# Side-chain substitutions in a minibinder against a DUF7660 protein

The binder covers a largely hydrophobic surface on a DUF7660 domain-containing protein from Enterobacterales. Several target helices contribute aliphatic and aromatic side chains to this surface, and a loop and a few acidic residues lie along one edge.

Target sequence, which may be one domain of the protein: MDITEGLPRVNTKDELITLITSLALQARNNPQELENNTLPLYLEAMAAWIEDMDGYYKNTGKDIPDNLNWSVFADILSAAAVYE

Starting minibinder, 69 residues: MSKLEKWLKEKLEKEGYSEDSQGYQAIDLMIKFFQLEEDEEAVEEELDTEEGKKAFEKIADLLLEKFKS

Modelled complex:
């Protein structure tokens, strides 16, 4: 699964804030499009994805991150919206 | 300062994380995310339950472990 498909690229703090705002609007306007549309579900999905995230980067041909940056955090937030 | 921010910042201090560490920065981003994504009342309601506290703490611990510095 490519969690970044169709999403803006995030490299800066301001771009991350823009992504978060967009996710919040999507959740309010089209909750049926999000698998994890309640806070408990979202928190659970986030934790599970963080445990498994190295596999995502391997499977999509990316370097596995060893440092947090705005782009990595954006991946976590985007994945948590849909990860089961 | 929100309840979530106070609670997580206290955890960081107890565990000895500096403000310059990647773990601290990750927790700060987590706090900002929940301040934008959810309203403050919803986050506080989850923090008042044992299940919510465990979920927030689990995420914080994973971020701190994943992004050590």
């Amino acid at each position: 699964m490519d969690i970044t498909e169709g999403l803006p690229r995030v490299n800066t703090k301001d771009e991350l804030i823009t992504l978060i705002t967009s996710l919040a609007l999507q959740a309010r306007n089209n909750p049926q499009e999000l698998e994890n549309n309640t806070l408990p579900l979202y928190l659970e999905a986030m934790a599970a994805w963080i445990e498994d995230m190295d596999g995502y980067y391997k499977n999509t041909g990316k370097d596995i991150p060893d440092n947090l940056n705005w782009s990595v955090f954006a991946d976590i937030l985007s994945a948590a919206a849909v990860y089961e | 300062m929100s309840k979530l921010e106070k609670w997580l910042k206290e955890k960081l201090e107890k565990e000895g994380y500096s403000e310059d560490s990647q773990g601290y920065q990750a927790i700060d981003l987590m706090i900002k995310f929940f301040q934008l994504e959810e309203d403050e009342e919803a986050v506080e309601e989850e923090l008042d339950t044992e299940e919510g506290k465990k979920a927030f703490e689990k995420i914080a611990d994973l971020l701190l472990e994943k992004f050590k510095s």

All structures here are models, and every effect on binding is a computed estimate that has not been tested by experiment.

The starting binder meets the target mainly through helices 2 and 4, with smaller contributions from helix 3 and the loop before it. Each candidate is made from the incumbent, the best design so far, and compared with it. Substituted positions always belong to the binder.

## Aromatic contacts and the target loop

Candidate 1 changes F to E at position 34 and F to I at position 67. In helix 2, F34 rests on target L39 and L43, while F67 in helix 4 lies against target N67, L68 and V72. Computed binding goes down, and the complex cannot be modeled reliably. A charge beside two leucines and the loss of a ring near the target loop are both plausible causes.

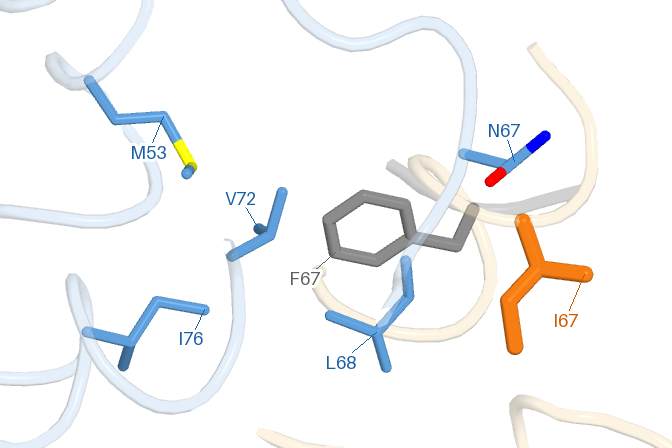
F to I at position 67 near target N67, L68 and V72, with the old side chain in gray, the new one in orange and target residues in blue. Throughout, dashed lines are the polar contacts of just the one model drawn; some don't hold up in repeat predictions, and the text doesn't count them.

Candidate 2 combines Q to F at position 22 with F to P at position 56. Q22 touches target N67 and hydrogen bonds to the backbone of target L68, and F56 contacts target L43. The pair is predicted to diminish binding. No dependable pose emerges, but phenylalanine cannot supply the side-chain hydrogen bond, and proline probably distorts helix 4.

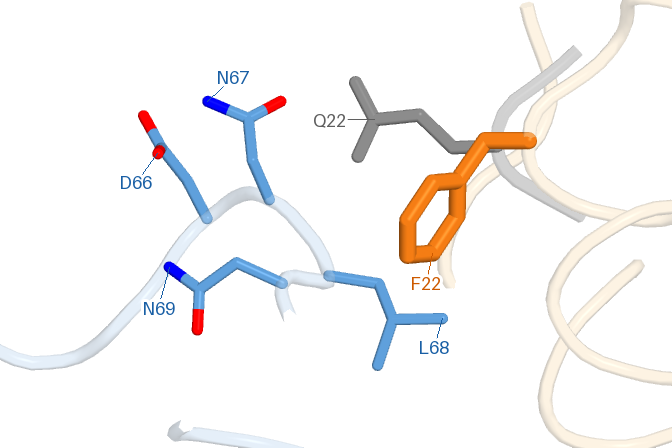
Q to F at position 22 beside target N67 and L68, with the variant superimposed on the earlier design's pose.

In candidate 3, F to W at position 34 and F to L at position 67 replace the rings that meet target L39 and L43 and target N67, L68 and V72, respectively. This design is expected to be a weaker binder, and its placement is uncertain. Both new residues are hydrophobic, which suggests that shape also matters at one or both sites.

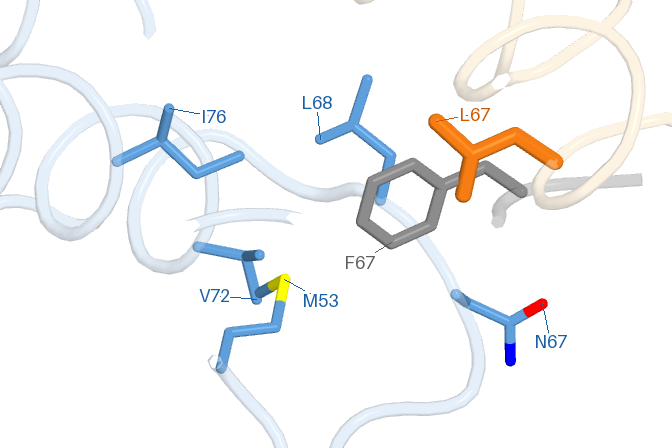
F to L at position 67 near target N67, L68 and V72, with the variant overlaid on the earlier design's pose.

Candidate 4 carries L to F at position 63, which contacts target I50, and F to T at position 67, which contacts target N67, L68 and V72. The combination is predicted to be damaging. Its contacts are unresolved, although the added ring may crowd the interface and threonine offers much less nonpolar surface than phenylalanine.

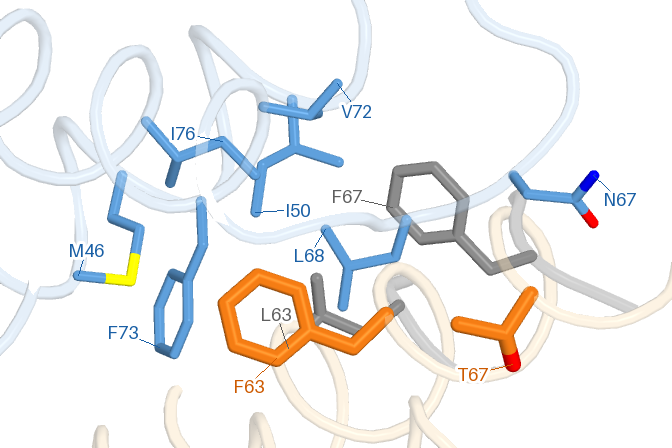
L to F at position 63 and F to T at position 67, with target I50, N67, L68 and V72.

Candidate 5 alters helix 2 with F to Q at position 34 and L to F at position 36. F34 covers target L39 and L43, and L36 touches target I20. Computed binding falls, with no clear binding geometry. A polar amide is probably a poor partner for the leucines, though the added bulk at position 36 could also contribute.

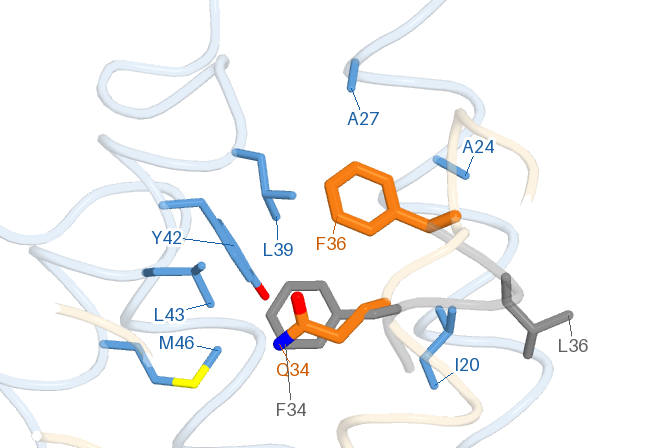
L to F at position 36 and F to Q at position 34, near target I20, L39 and L43.

Candidate 6 pairs Q to T at position 22 with A to W at position 42. Q22 reaches target N67 and the L68 backbone, whereas A42 in helix 3 only grazes target L39. A weaker binder is expected, and the model does not settle on a pose. Threonine may be too short to reach the loop backbone, and tryptophan may not fit in the space of an alanine.

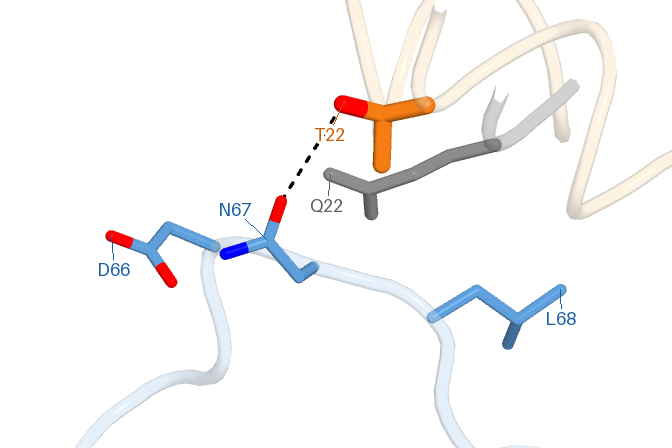
Q to T at position 22 beside target D66, N67 and L68.

## Helix 4 and neighboring contacts

Candidate 7 introduces L to E at position 29 and L to W at position 62. L29 in helix 2 sits against target W70 and F73, and L62 in helix 4 lies along target A47, I50 and E51. Computed binding drops sharply, leaving no trustworthy pose. Burying a carboxylate against aromatic rings is likely to be costly, and the large indole may hold the helices apart.

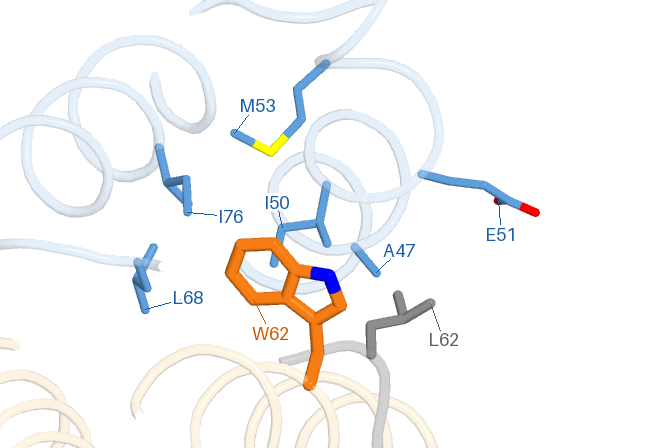
L to W at position 62 near target A47, I50 and E51.

Candidate 8 changes V to F at position 43 and L to I at position 62. V43 in helix 3 makes marginal contact with target L39, while L62 meets target A47, I50 and E51. These substitutions are predicted to diminish binding, and the new contacts cannot be assigned. Isoleucine branches closer to the backbone than leucine and may fit less well, or the new ring may obstruct packing.

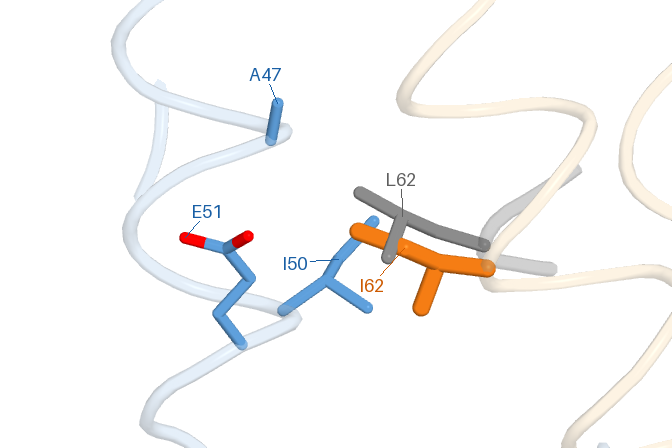
L to I at position 62 alongside target A47, I50 and E51.

Candidate 9 has L to M at position 62 and L to F at position 63. Both leucines touch target I50, and L62 also reaches target A47 and E51. The result is expected to be a weaker binder, with no reliable model of the complex. Since both positions stay nonpolar, a poorer steric fit is a reasonable inference.

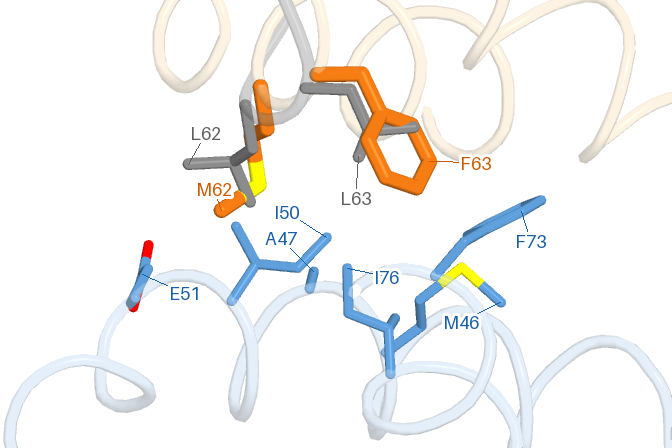
L to F at position 63 and L to M at position 62, with target A47, I50 and E51.

Candidate 10 joins F to H at position 34 with K to R at position 66. F34 contacts target L39 and L43, while K66 lies against target M53 and forms a salt bridge with target D54. Computed binding goes down, and the pose is uncertain. Histidine is more polar than phenylalanine, and arginine keeps the charge but changes its geometry, so either could be responsible.

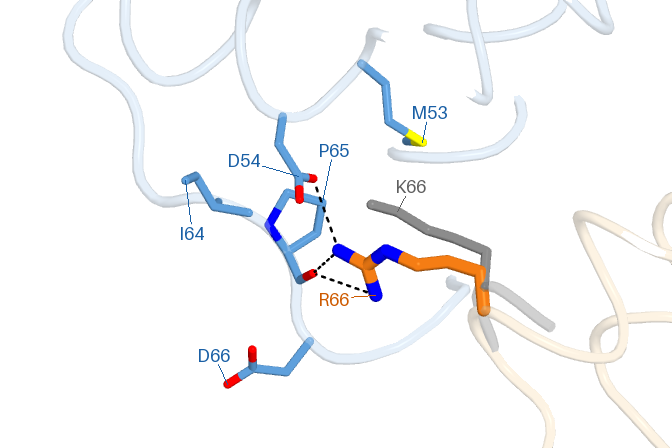
K to R at position 66 near target M53, D54 and P65.

## Helix 2, its adjoining loop and the flanking helices

Candidate 11 changes E to F at position 37, at the end of helix 2, and E to D at position 38, in the following loop. E37 touches target A24, and E38 touches target L39. The pair is predicted to boost binding, and this design becomes the incumbent, carrying both substitutions forward.

F37 spreads across target L23, A24 and A27, and D38 forms a salt bridge with target R28. Farther away, binder K66 gains a hydrogen bond to the backbone of target P65. The ring probably suits this nonpolar patch better than glutamate, while the shorter acid finds a charged partner. Their separate contributions are unknown.

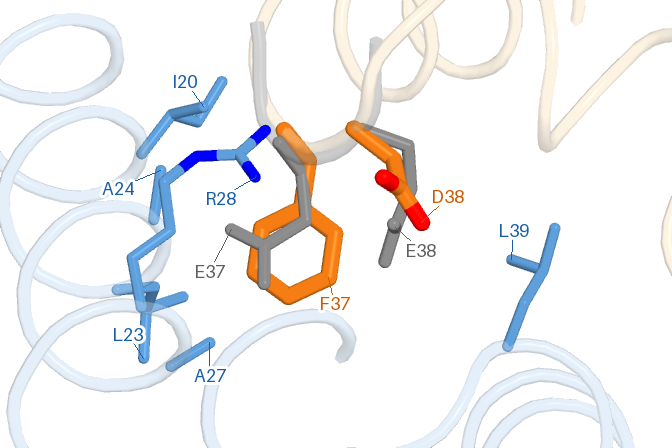
E to F at position 37 and E to D at position 38, with target L23, A24, A27, R28 and L39.

Candidate 12 places F to Y substitutions at positions 34 and 67. The first ring contacts target L39 and L43, and the second target N67, L68 and V72. This is expected to be a much weaker binder than the new incumbent, and no convincing pose is found. Each substitution adds only a hydroxyl, suggesting that at least one site lacks the room or the hydrogen-bond partner for it.

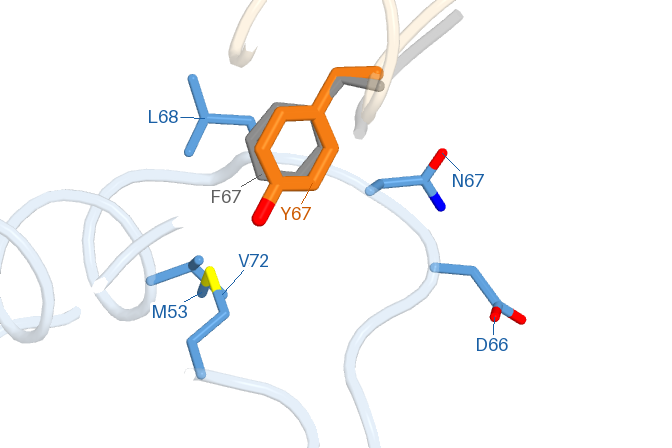
F to Y at position 67 near target N67, L68 and V72.

Candidate 13 combines A to L at position 26 with L to F at position 63. In the incumbent, A26 lightly brushes target L68 and F73, and L63 contacts target I50. The combination is predicted to be severely damaging. The contacts are unresolved, but both side chains grow, so overfilling of the interface is plausible.

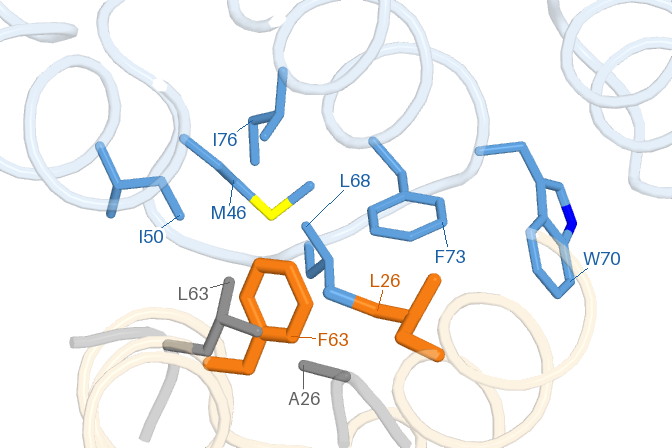
L to F at position 63 and A to L at position 26, near target I50, L68 and F73.

Candidate 14 changes F to M at position 37 and D to N at position 38, replacing the ring on target L23, A24 and A27 and the acid paired with target R28. Computed binding goes down.

M37 touches target A24 and Y42, while N38 contacts target L39 and hydrogen bonds through its backbone to target R28. Binder F33 and F34 gain contacts with target L23 and Y42, respectively. Binder Q22 shifts its packing from target N67 to L68 and loses a hydrogen bond to N67. The loss of the flat ring, the salt bridge or both probably outweighs the gains.

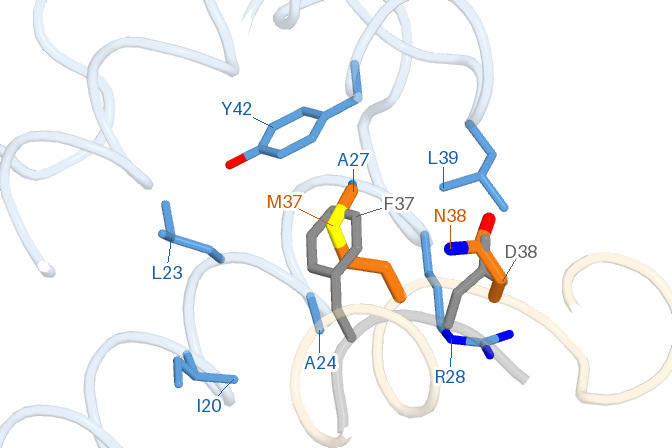
F to M at position 37 and D to N at position 38, with target A24, R28, L39 and Y42.

In candidate 15, L to V at position 29 accompanies F to M at position 56. L29 nestles against target L68, W70 and F73, and F56 meets target L43. The substitutions are predicted to diminish binding greatly, and the binder cannot be placed with confidence. Valine may fall short of the aromatic residues, and methionine may not replace the support of a rigid ring.

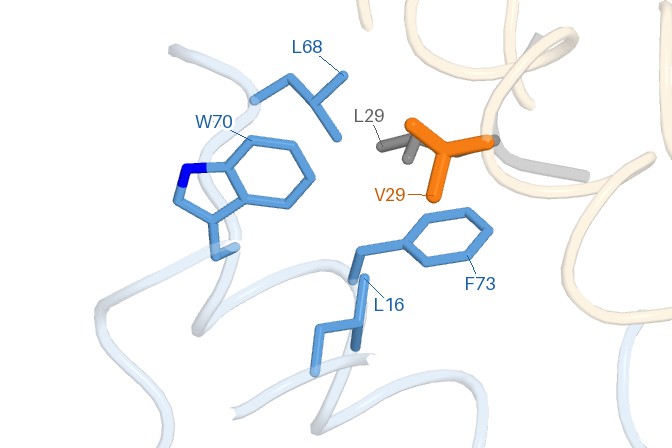
L to V at position 29 near target L68, W70 and F73, with the variant superimposed on the earlier design's pose.

Candidate 16 has A to V at position 26 and E to Y at position 46. A26 skims target L68 and F73, while E46 in helix 3 lies on target L39 and P40. A weaker binder is expected. V26 now rests on target L68, and Y46 keeps the glutamate's contacts while adding target L43. Binder K66 loses its hydrogen bond to target P65, but the contacts do not clearly explain the decline.

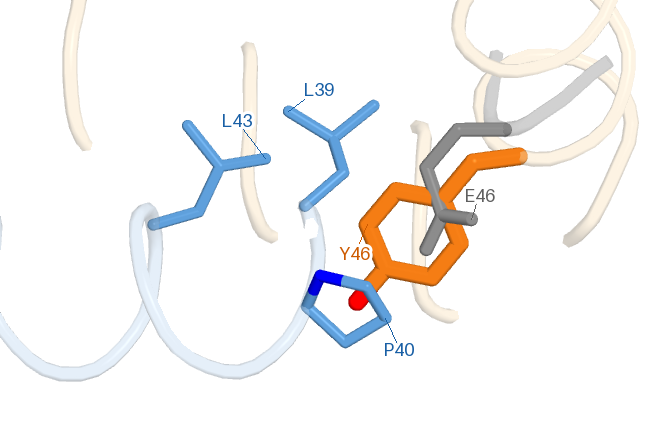
E to Y at position 46 beside target L39, P40 and L43.

## The middle and ends of helix 2

Candidate 17 changes W to F at position 7 and M to L at position 30. W7 in helix 1 has no persistent target contact, and M30 only grazes target F73. Computed binding goes up substantially, and both substitutions pass into the new incumbent.

L30 fits against target M46 and F73, while F7 still makes no consistent contact. The gain comes despite the loss of a salt bridge between binder K58 and target E51. Leucine probably fills the hydrophobic center better than the flexible methionine, although position 7 could contribute through the binder's own fold.

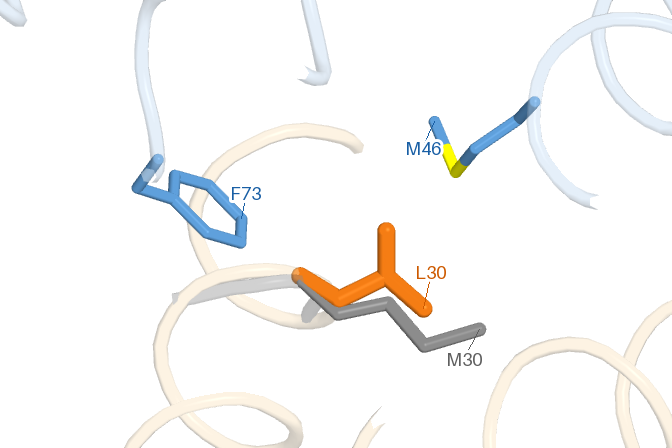
M to L at position 30 with target M46 and F73.

Candidate 18 pairs Q to E at position 22 with Q to P at position 35. Q22 lies against target N67 and L68, hydrogen bonding to the former and to the backbone of the latter. Q35 has no stable target contact. The pair is predicted to be damaging.

E22 still touches target L68 but makes neither hydrogen bond, and the P35 backbone bonds to target R28. Binder A26, F33 and F34 gain contacts with target F73, L23 and M46, respectively. Meanwhile, binder A26 and L29 lose target L68, and binder L36 loses target I20. Glutamate lacks the amide's hydrogen-bond donor and proline may bend helix 2, either of which could explain the result.

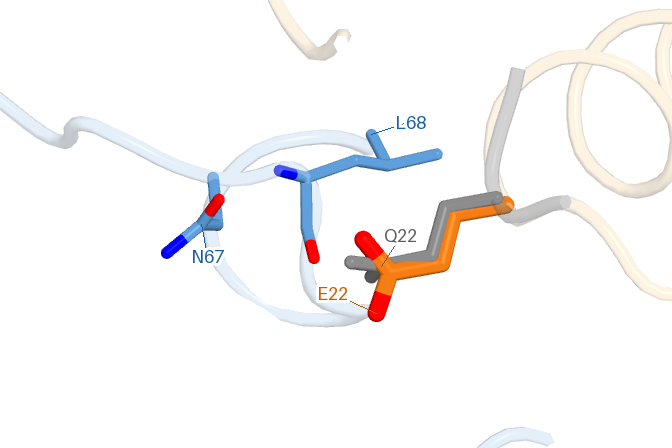
Q to E at position 22 beside target N67 and L68, with the old binder overlaid on the new pose.

## The whole interface

Candidate 17 is the best design overall and is expected to be a much stronger binder than the starting design. It carries W to F at position 7, M to L at position 30, E to F at position 37 and E to D at position 38.

Final sequence: MSKLEKFLKEKLEKEGYSEDSQGYQAIDLLIKFFQLFDDEEAVEEELDTEEGKKAFEKIADLLLEKFKS

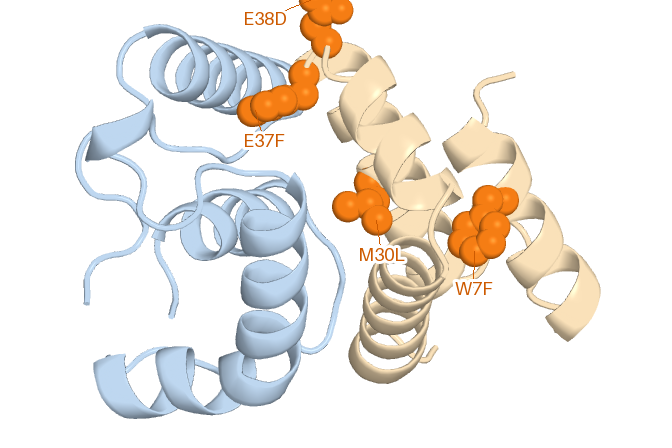
The whole final complex, with the target in pale blue, the binder in pale orange and side chains that differ from the start as orange spheres.

The predictions favor a closely fitted hydrophobic face, although every substitution comes in a pair and preferences at single positions are therefore inferred. On binder helix 2, this means a small A26 by target L68, leucines at positions 29 and 30 around target F73, F33 and L36 on target I20, F34 on target L39 and L43, and F37 on target L23 and A24. On binder helix 4, A55, F56 and I59 gather around target L43, leucines at positions 62 and 63 meet target I50, and F67 covers target N67, L68 and V72.

At the edges, the predictions favor a glutamine at position 22 that hydrogen bonds to the target loop and a lysine at position 66 that pairs with target D54. An aspartate at position 38 may help, though its salt bridge with target R28 is not among the final model's contacts.

The predictions disfavor designs that put polar groups at positions 29, 34 or 67, reshape the phenylalanines and leucines already fitted to the target, enlarge positions 26 or 63, or place proline in an interface helix. Both predicted gains come from designs that keep the established hydrophobic contacts and add nonpolar packing where the original side chain makes little contact.